# A minibinder for a YbhB/YbcL family protein

The target was a Raf kinase inhibitor-like protein of the YbhB/YbcL family from Actinomycetota, possibly one domain of the full protein.

Target sequence: MQMKRIARNLATLVALSALVTACSRDGRDMSAPSPDQTQSIAIVTTVAETVGTGFSITTPWADGGAIDAMFTCTGGSVSPSITFSNIAPDVVSLAVSLVDETAGSAVHWIVANIDVTQPTLSENAVPAGAIQAINVAGTTGYHAPCAPAGETHTFRLTGYGLPQQLDLPDGTDSITLINAIELAALDTVSNTFVVAG

Starting binder sequence: DEEIIETIEAILNDKEEAEEAARKKIRPSEKYRKIFILLFLLLAQVDDPEIQEAIKEAAELIKKMMRGRAGLEEYKRFRELLRKIKEYLEQ

A model of the two together, with the target as the first chain:
Amino acid sequence: MQMKRIARNLATLVALSALVTACSRDGRDMSAPSPDQTQSIAIVTTVAETVGTGFSITTPWADGGAIDAMFTCTGGSVSPSITFSNIAPDVVSLAVSLVDETAGSAVHWIVANIDVTQPTLSENAVPAGAIQAINVAGTTGYHAPCAPAGETHTFRLTGYGLPQQLDLPDGTDSITLINAIELAALDTVSNTFVVAG
Amino acid sequence: DEEIIETIEAILNDKEEAEEAARKKIRPSEKYRKIFILLFLLLAQVDDPEIQEAIKEAAELIKKMMRGRAGLEEYKRFRELLRKIKEYLEQ
Repeated sequence: MQMKRIARNLATLVALSALVTACSRDGRDMSAPSPDQTQSIAIVTTVAETVGTGFSITTPWADGGAIDAMFTCTGGSVSPSITFSNIAPDVVSLAVSLVDETAGSAVHWIVANIDVTQPTLSENAVPAGAIQAINVAGTTGYHAPCAPAGETHTFRLTGYGLPQQLDLPDGTDSITLINAIELAALDTVSNTFVVAG
Repeated sequence: DEEIIETIEAILNDKEEAEEAARKKIRPSEKYRKIFILLFLLLAQVDDPEIQEAIKEAAELIKKMMRGRAGLEEYKRFRELLRKIKEYLEQ
């Protein structure tokens, strides 16, 4: 009952969260495309020495780089593997979101309630107990990145560390789930990739 | 509601902890994590937009505190918000 009411209240808050667009620009400026830069910056930019420092994700693409076609609409539409590292002791669940920043932050994928004891997403799978949102295509789960012919789109994958499980069902709408995640998350980390049409 | 009020009072009564955490930029005690979770649950039950916004702002400030990124101004604002939320709950 409380989680259903939380979901409804958070859905109302989504209209006010349209201002989250400004945060996307901030993230773009911080995600310079360089593998060497990413490694060095990740070590140097963590400031919480005793709690959650260096919260990071490992992805099958370089930050700001191209993604393998197997994960895109022109290839296999396979969801990528993702591994979380340096998880703070007060984090009990993990989440990810994937948005097309070039297309108004259209939501391609959200997964929540990933158990911190197995902090990985395998290719084309989600762990037991995890939930997924309805994506921009109106289906539950991964909607493969896609760019129209002649365009290059930038996608942002964000990892989140939460102090609680979310009491929301699989197939929750993307606005409700992302707002619950963003409200509850103590730690965030992201990188980007590009897709050329 | 009673657990939320008690936790708020515990935080407000320990001004010395707040000042030390703000100066040293360190994580505050576990009652801050506790109130964060309780405020998240409370938000679902509150229909007053002004109180909803106070809860959301308080939650954002706790996130900064839990990661050592809050100073004296953040702690002062947080204490103001907690008093407002407590007053609402005591009606």

The site on the target comprised a helix ending in Leu183 and Ala184, a strand carrying Leu186 and Asp187, and loops bearing Asp90, Pro163 and Gln164. It offered nonpolar surface beside two acidic side chains, and the 91-residue binder met it mainly with helices 3 and 4. All structures and changes in binding described here were computed, and none was checked by experiment.

Each mutant was made from, and compared with, the best design at that point, called the parent sequence. All substitutions were in the binder.

## 1. Positions 44 and 67

This mutant combined Ala44 to Gln with Arg67 to Phe. Ala44, in helix 3, had no consistent target contact, whereas Arg67, in helix 4, formed salt bridges with target Asp90 and Asp187 and rested against Leu186.

The pair was predicted to be severely damaging, and no reliable binding pose emerged. Phenylalanine cannot pair with carboxylates, so lost salt bridges were a plausible cause, although neither substitution was tried alone.

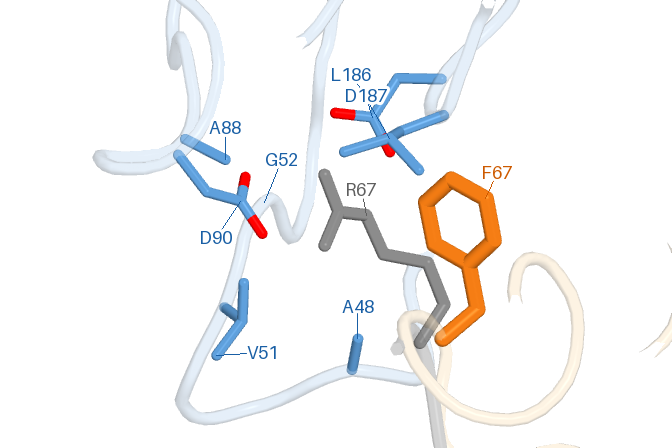
Arg67 to Phe is overlaid on the parent pose, with the old side chain gray, the new one orange, and target residues including Asp90, Leu186 and Asp187 blue. Dashes in these pictures mark polar contacts in a single prediction; the text goes by what most predictions agree on, which may be fewer bonds.

## 2. Position 43

Leu43 to Tyr enlarged a helix 3 residue that only grazed target Leu183.

The substitution was predicted to be tolerated, with no clear change, so the parent sequence stayed. Tyr43 packed against target Leu183 in a shifted pose, but the fuller contact brought no evident benefit.

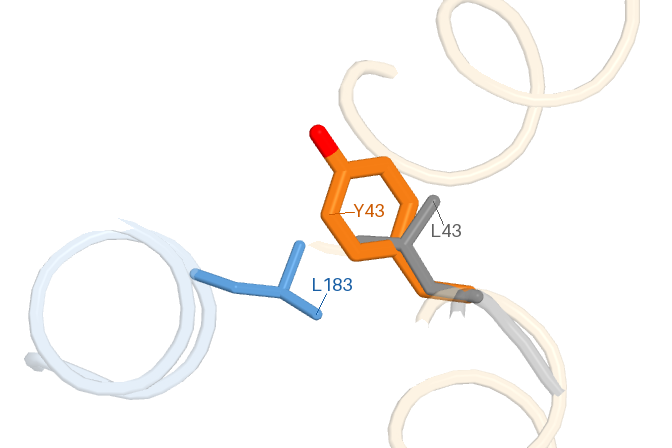
Leu43 to Tyr is shown beside target Leu183, with the parent overlaid on the mutant pose.

## 3. Position 40

Phe40 to Tyr added a hydroxyl to a helix 3 ring that lay against target Gln164, Leu166, Leu183 and Ala184.

This was predicted to be strongly damaging, and the binder could not be placed with confidence. In this parent sequence, the hydroxyl may have lacked room or a hydrogen-bond partner.

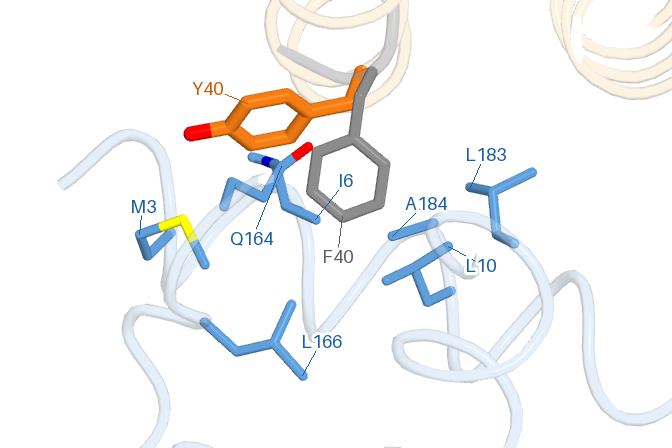
Phe40 to Tyr is overlaid on the parent pose near target Gln164, Leu166, Leu183 and Ala184.

## 4. Positions 37, 43 and 63

Ile37 to Ser, Leu43 to His and Lys63 to Phe came together. In helix 3, Ile37 brushed target Pro163 and Gln164, and Leu43 brushed target Leu183. Lys63, in helix 4, hydrogen-bonded to the backbone of target Glu182, Leu183 and Ala185.

The predicted effect was severely damaging, with no dependable pose. Lysine suits the exposed carbonyls at a helix end, whereas a phenyl ring cannot hydrogen-bond to them. That loss may have mattered, but it could not be separated from the other changes.

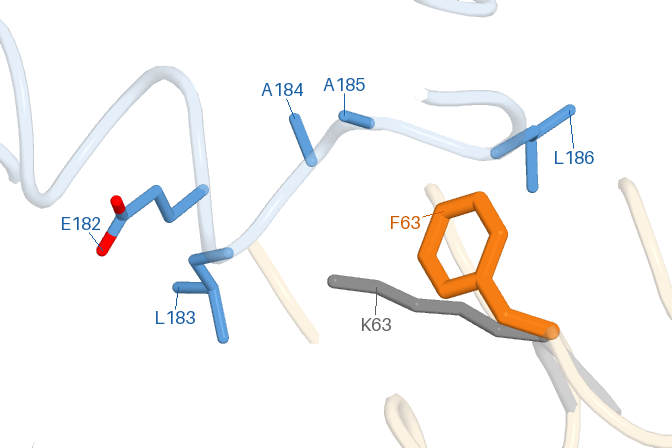
Lys63 to Phe is overlaid on the parent pose beside target Glu182 through Leu186.

## 5. Position 36

Phe36 to Leu removed a helix 3 ring that packed against target Pro163, Ala184 and Leu186.

The substitution was predicted to be damaging. Leu36 only skimmed target Pro163 and Gln164, and as the pose shifted, binder Arg27 lost its salt bridge to target Asp90. New packing by binder Ile37 on target Gln164 and binder Ala59 on target Leu183 apparently did not compensate.

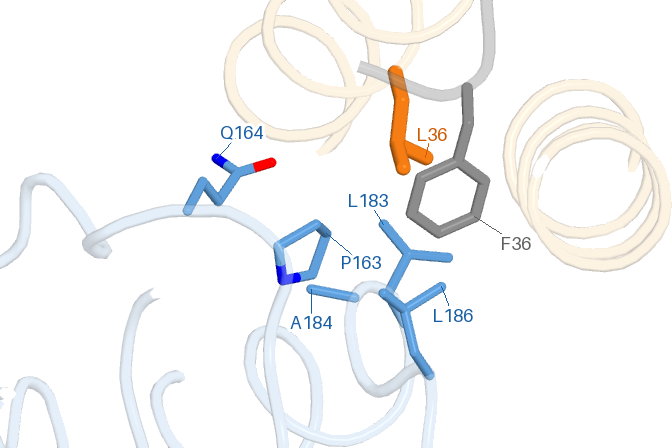
Phe36 to Leu is shown with target Pro163, Gln164, Leu183, Ala184 and Leu186.

## 6. Position 43

Leu43 to Gln placed an amide where leucine had lightly touched target Leu183.

It was predicted to be damaging, although Gln43 packed against that leucine in a shifted pose. Tyrosine had gained the same contact without penalty, so perhaps the amide suited this nonpolar neighbor less well.

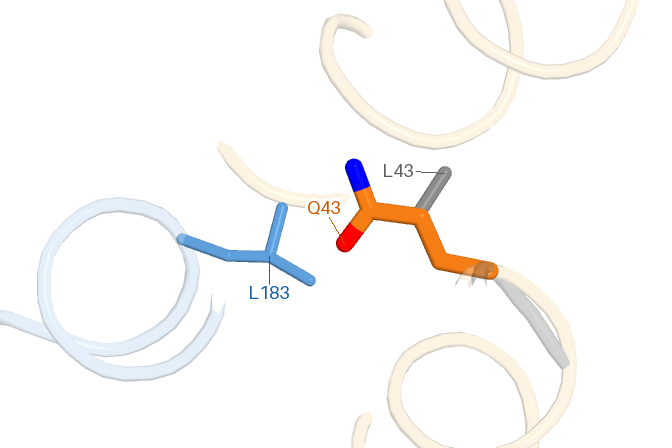
Leu43 to Gln is shown beside target Leu183, with the parent overlaid on the mutant pose.

## 7. Positions 36 and 43

Phe36 to Gly was paired with Leu43 to Val. Phe36 had covered target Pro163, Ala184 and Leu186, while Leu43 just reached target Leu183.

Together they were predicted to be highly damaging and gave no trustworthy pose. Glycine removes side-chain packing and tends to loosen helices, a possible explanation, though valine also has modest helix propensity and may have contributed.

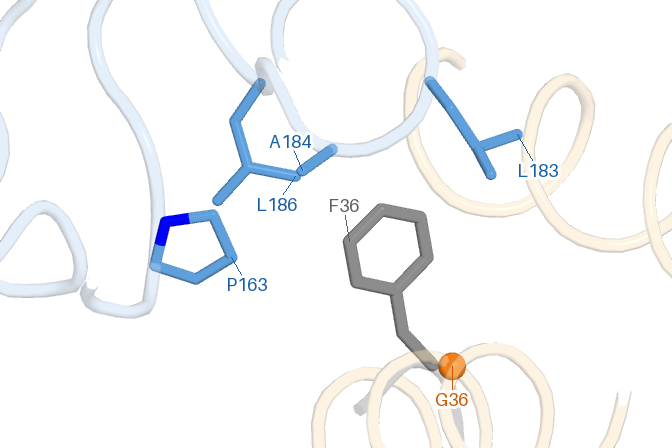
Phe36 to Gly is overlaid on the parent pose near target Pro163, Leu183, Ala184 and Leu186.

## 8. Position 33

Arg33 to Asn shortened a helix 3 residue that lay against target Asp90 and hydrogen-bonded to the backbone of Asp90 and Pro163.

The change was predicted to be damaging. Asn33 made no lasting target contact, and the pose shifted, bringing binder Lys56 and Ala59 onto target Leu183. In this arrangement, asparagine was probably too short to replace arginine's bonds.

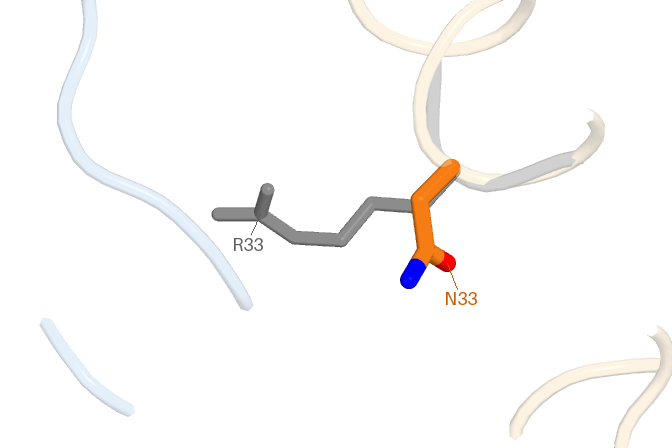
Arg33 to Asn is shown with the parent overlaid on the mutant pose and no target residue near enough to draw.

## 9. Positions 36, 41 and 44

This mutant carried Phe36 to Leu, Leu41 to Pro and Ala44 to Leu, all in helix 3. Of the old residues, only Phe36 consistently touched the target, at Pro163, Ala184 and Leu186.

The combination was predicted to be strongly advantageous and became the parent sequence. Leu36 made only light contacts, and Pro41 and Leu44 made no steady ones. The pose shifted, however, so that Phe40 gained packing against target Leu168 and Asn179, and binder Leu43 against target Leu183.

Because Phe36 to Leu alone had been damaging, the gain depended on one or both of its companions. Proline might have bent the helix and repositioned its contact face, but that remained an inference.

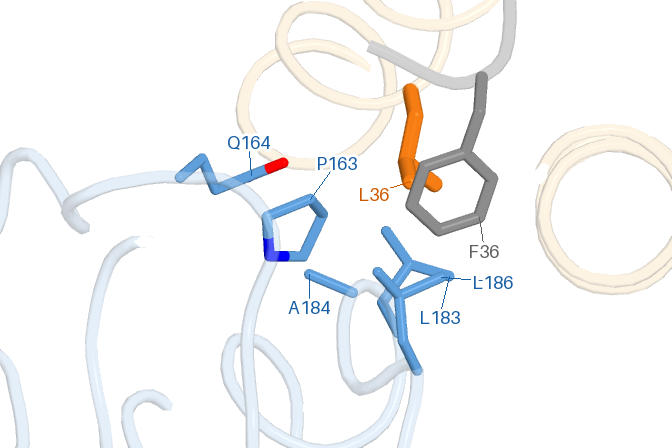
Phe36 to Leu is shown among target Pro163, Gln164, Leu183, Ala184 and Leu186.

## 10. Positions 27, 33 and 43

The substitutions were Arg27 to Asn, Arg33 to Phe and Leu43 to Phe. Arg27, in a binder loop, formed a salt bridge with target Asp90. Arg33 bonded to the backbone of target Pro163, and Leu43 rested on target Leu183.

The set was predicted to be severely damaging. In a different pose, Asn27 had no regular partner, Phe33 met target Cys23, and Phe43 met target Asn179 and Leu183. Losing two polar anchors may have outweighed the new packing.

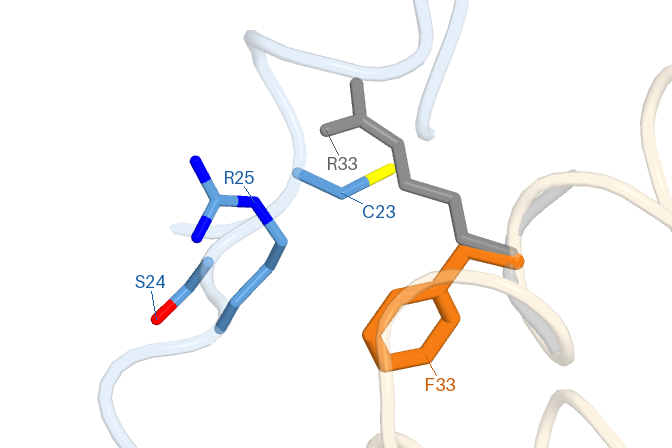
Arg33 to Phe is shown near target Cys23, Ser24 and Arg25, with the parent overlaid on the mutant pose.

## 11. Positions 33 and 67

Arg33 to Glu accompanied Arg67 to Val. Arg33 had bonded to the backbone of target Pro163, and Arg67 had paired with target Asp90 and Asp187.

A strongly damaging effect was predicted, and no credible pose was found. Removing two positive charges and adding a negative one probably suited this acidic patch poorly, though the share of each substitution was unknown.

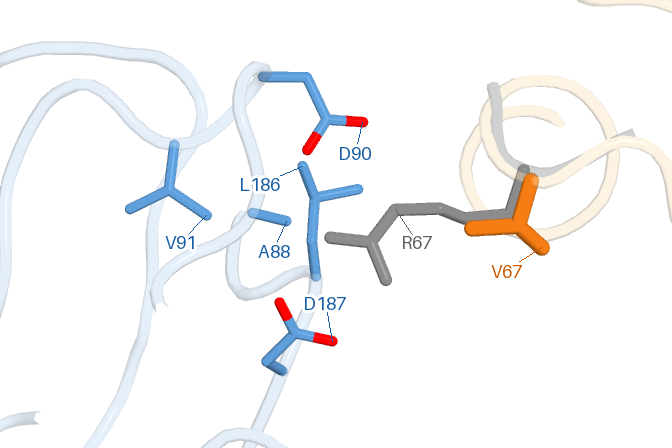
Arg67 to Val is overlaid on the parent pose near target Asp90, Leu186 and Asp187.

## 12. Positions 36, 39 and 40

Leu36 to Glu, Leu39 to Ala and Phe40 to Leu altered one face of helix 3. Both leucines grazed target Leu183, with Leu36 also reaching target Pro163, Gln164 and Ala184. Phe40 packed against target Leu168, Asn179, Ala180 and Leu183.

These changes were predicted to be highly damaging. Glu36 and Ala39 made only glancing contacts, and Leu40 kept just target Ala180 and Leu183. As the pose shifted, binder Arg27 lost target Asp90 and binder Met66 lost target Leu186. Reduced nonpolar coverage and a charge beside nonpolar surface were both plausible causes.

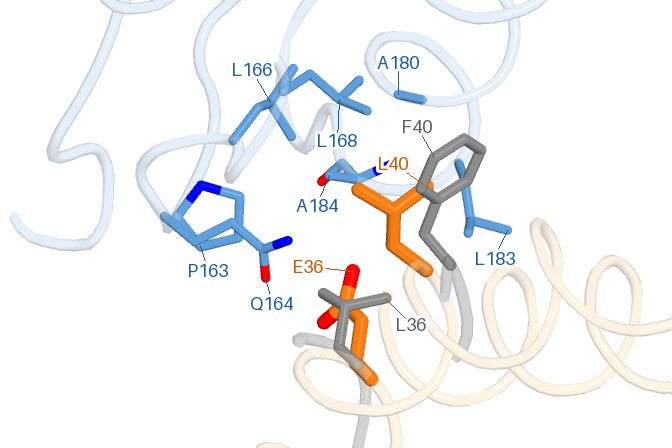
Phe40 to Leu and Leu36 to Glu are shown with target residues including Pro163, Leu168, Ala180 and Leu183.

## 13. Positions 27 and 36

This mutant joined Arg27 to Lys with Leu36 to Asn. Arg27 had paired with target Asp90, while Leu36 skimmed target Pro163, Gln164, Leu183 and Ala184.

The pair was predicted to be severely damaging. Lys27 kept the charge but not the salt bridge. Asn36 retained the light contacts, yet the shifted pose separated binder Phe40 from target Asn179 and binder Met66 from target Leu186. Lysine's shorter reach, asparagine's polarity or both could have been responsible.

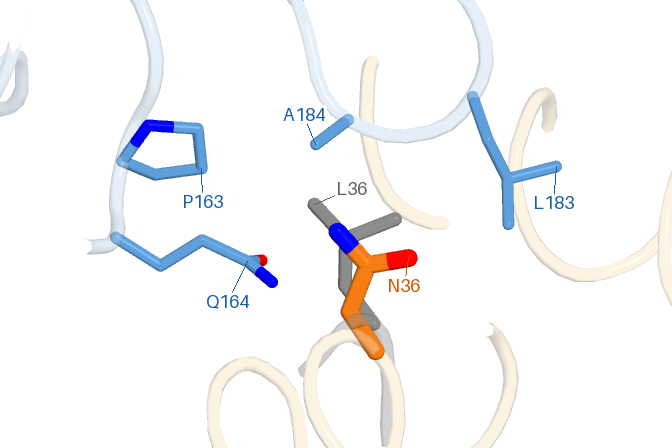
Leu36 to Asn is shown with target Pro163, Gln164, Leu183 and Ala184.

## 14. Positions 36 and 40

Leu36 to Phe was combined with Phe40 to Tyr. Leu36 had sat loosely by target Pro163 and Ala184, and Phe40 against target Leu168, Asn179, Ala180 and Leu183.

Predicted to be tolerated, with essentially no change, the pair was not carried forward. In a different pose, Phe36 regained its original contacts, while Tyr40 packed against target Gln164, Leu166, Ala180 and Leu183 and hydrogen-bonded to the Asp167 backbone. This sequence differed from mutant 3 only by Pro41 and Leu44, suggesting that one or both helped accommodate tyrosine.

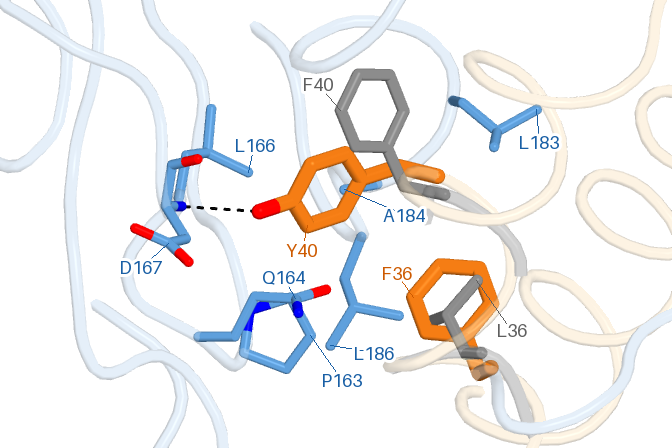
Phe40 to Tyr and Leu36 to Phe are shown near target Pro163, Asp167 and Leu183, with the parent overlaid on the mutant pose.

## 15. Position 37

Ile37 to Gln replaced a branched, nonpolar side chain that lay against target Gln164.

The substitution was predicted to be advantageous and entered the parent sequence. Gln37 kept that contact, while the shifted pose cost binder Arg27 its salt bridge and binder Lys63 its packing on target Ala185. Glutamine may have suited the polar neighbor or the helix better, but the contacts did not explain the gain.

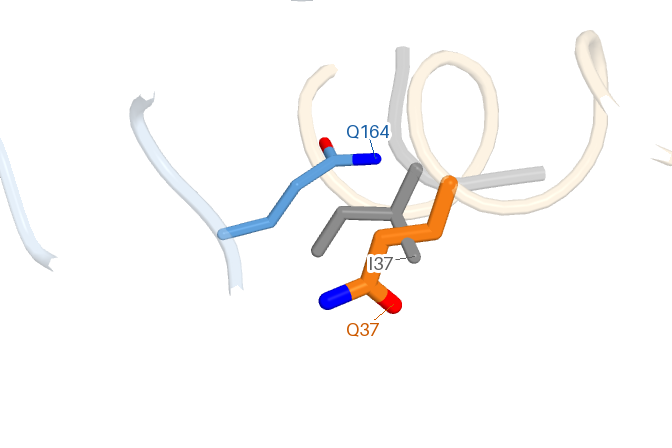
Ile37 to Gln is shown beside target Gln164.

## 16. Positions 33 and 35

Arg33 to Asn was made with Ile35 to Ala. By now Arg33 only brushed target Asp90 and Pro163, and Ile35, also in helix 3, had no persistent target contact.

The pair was predicted to be advantageous, and both were kept. Asn33 packed against target Pro163 and hydrogen-bonded to its backbone and to Gln164. Binder Arg27 regained its salt bridge and Lys63 gained packing on target Leu183, while binder Phe40 and Leu43 lost packing on target Leu168 and Leu183, respectively.

Unlike in mutant 8, arginine had little to lose and the target loop apparently lay within asparagine's reach. A contribution from Ala35 could not be excluded.

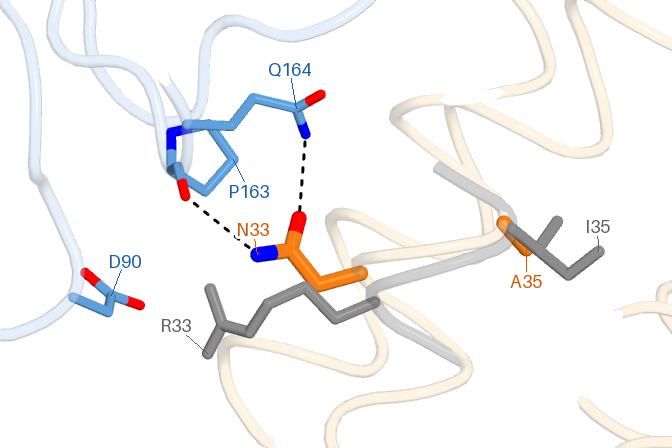
Arg33 to Asn and Ile35 to Ala are shown with target Asp90, Pro163 and Gln164.

## 17. Positions 40 and 56

Phe40 to Tyr came with Lys56 to Glu. Phe40 had rested on target Thr176, Asn179, Ala180 and Leu183, while Lys56, in helix 4, grazed target Leu183.

This combination was predicted to be damaging and was dropped. Tyr40 packed against target Leu166, Leu168 and Ala180 and bonded to the Asp167 backbone, while Glu56 stayed peripheral. Binder Leu43 regained target Leu183, but Asn33 lost its bond to target Gln164. The ring's move toward the loop may have been costly, although the charge reversal could also have mattered.

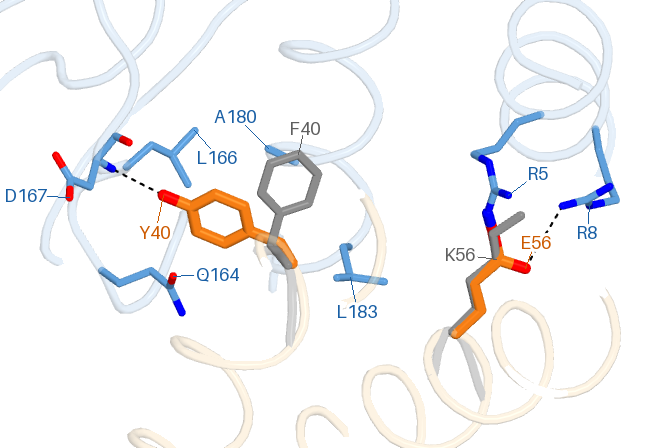
Phe40 to Tyr and Lys56 to Glu are shown near target Leu166, Asp167, Ala180 and Leu183, with the parent overlaid on the mutant pose.

## The resulting design and its interface

Mutant 16 was the best overall and was predicted to bind far better than the start. It carried Arg33 to Asn, Ile35 to Ala, Phe36 to Leu, Ile37 to Gln, Leu41 to Pro and Ala44 to Leu, and its interface was modelled with confidence.

Final binder sequence: DEEIIETIEAILNDKEEAEEAARKKIRPSEKYNKALQLLFPLLLQVDDPEIQEAIKEAAELIKKMMRGRAGLEEYKRFRELLRKIKEYLEQ

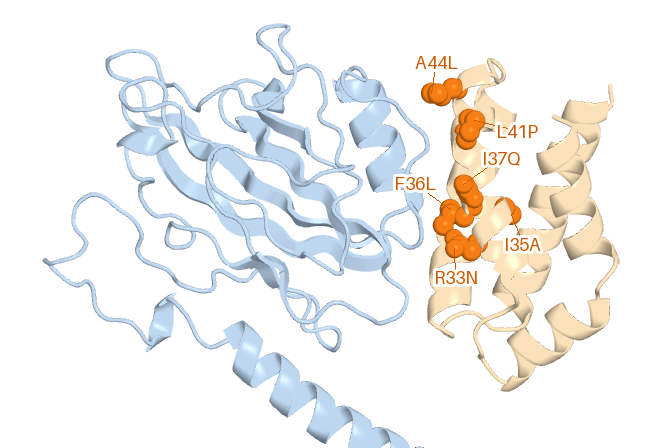
The whole final complex is shown with the target pale blue, the binder pale orange, and side chains that differ from the start as orange spheres.

The predictions favored a nonpolar center flanked by polar anchors. Binder Phe40 and Ala59 covered the target helix around Leu183, and binder Met66 covered target Pro163 and Leu186. Arginines at binder positions 27 and 67 met target Asp90, with Arg67 also reaching target Asp187, while binder Lys63 bonded to backbone at the target helix's end. Neutral amides at binder positions 33 and 37 suited the target loop at Pro163 and Gln164 in designs carrying Leu36, Pro41 and Leu44, a set best kept together.

The predictions disfavored every mutant that replaced binder Arg27, Lys63 or Arg67, shrank Phe40, or put glycine or a polar residue at position 36, although each such change came with others. They also argued against glutamine at position 43, and favored phenylalanine at position 40 over tyrosine, which was at best tolerated even when it gained a hydrogen bond.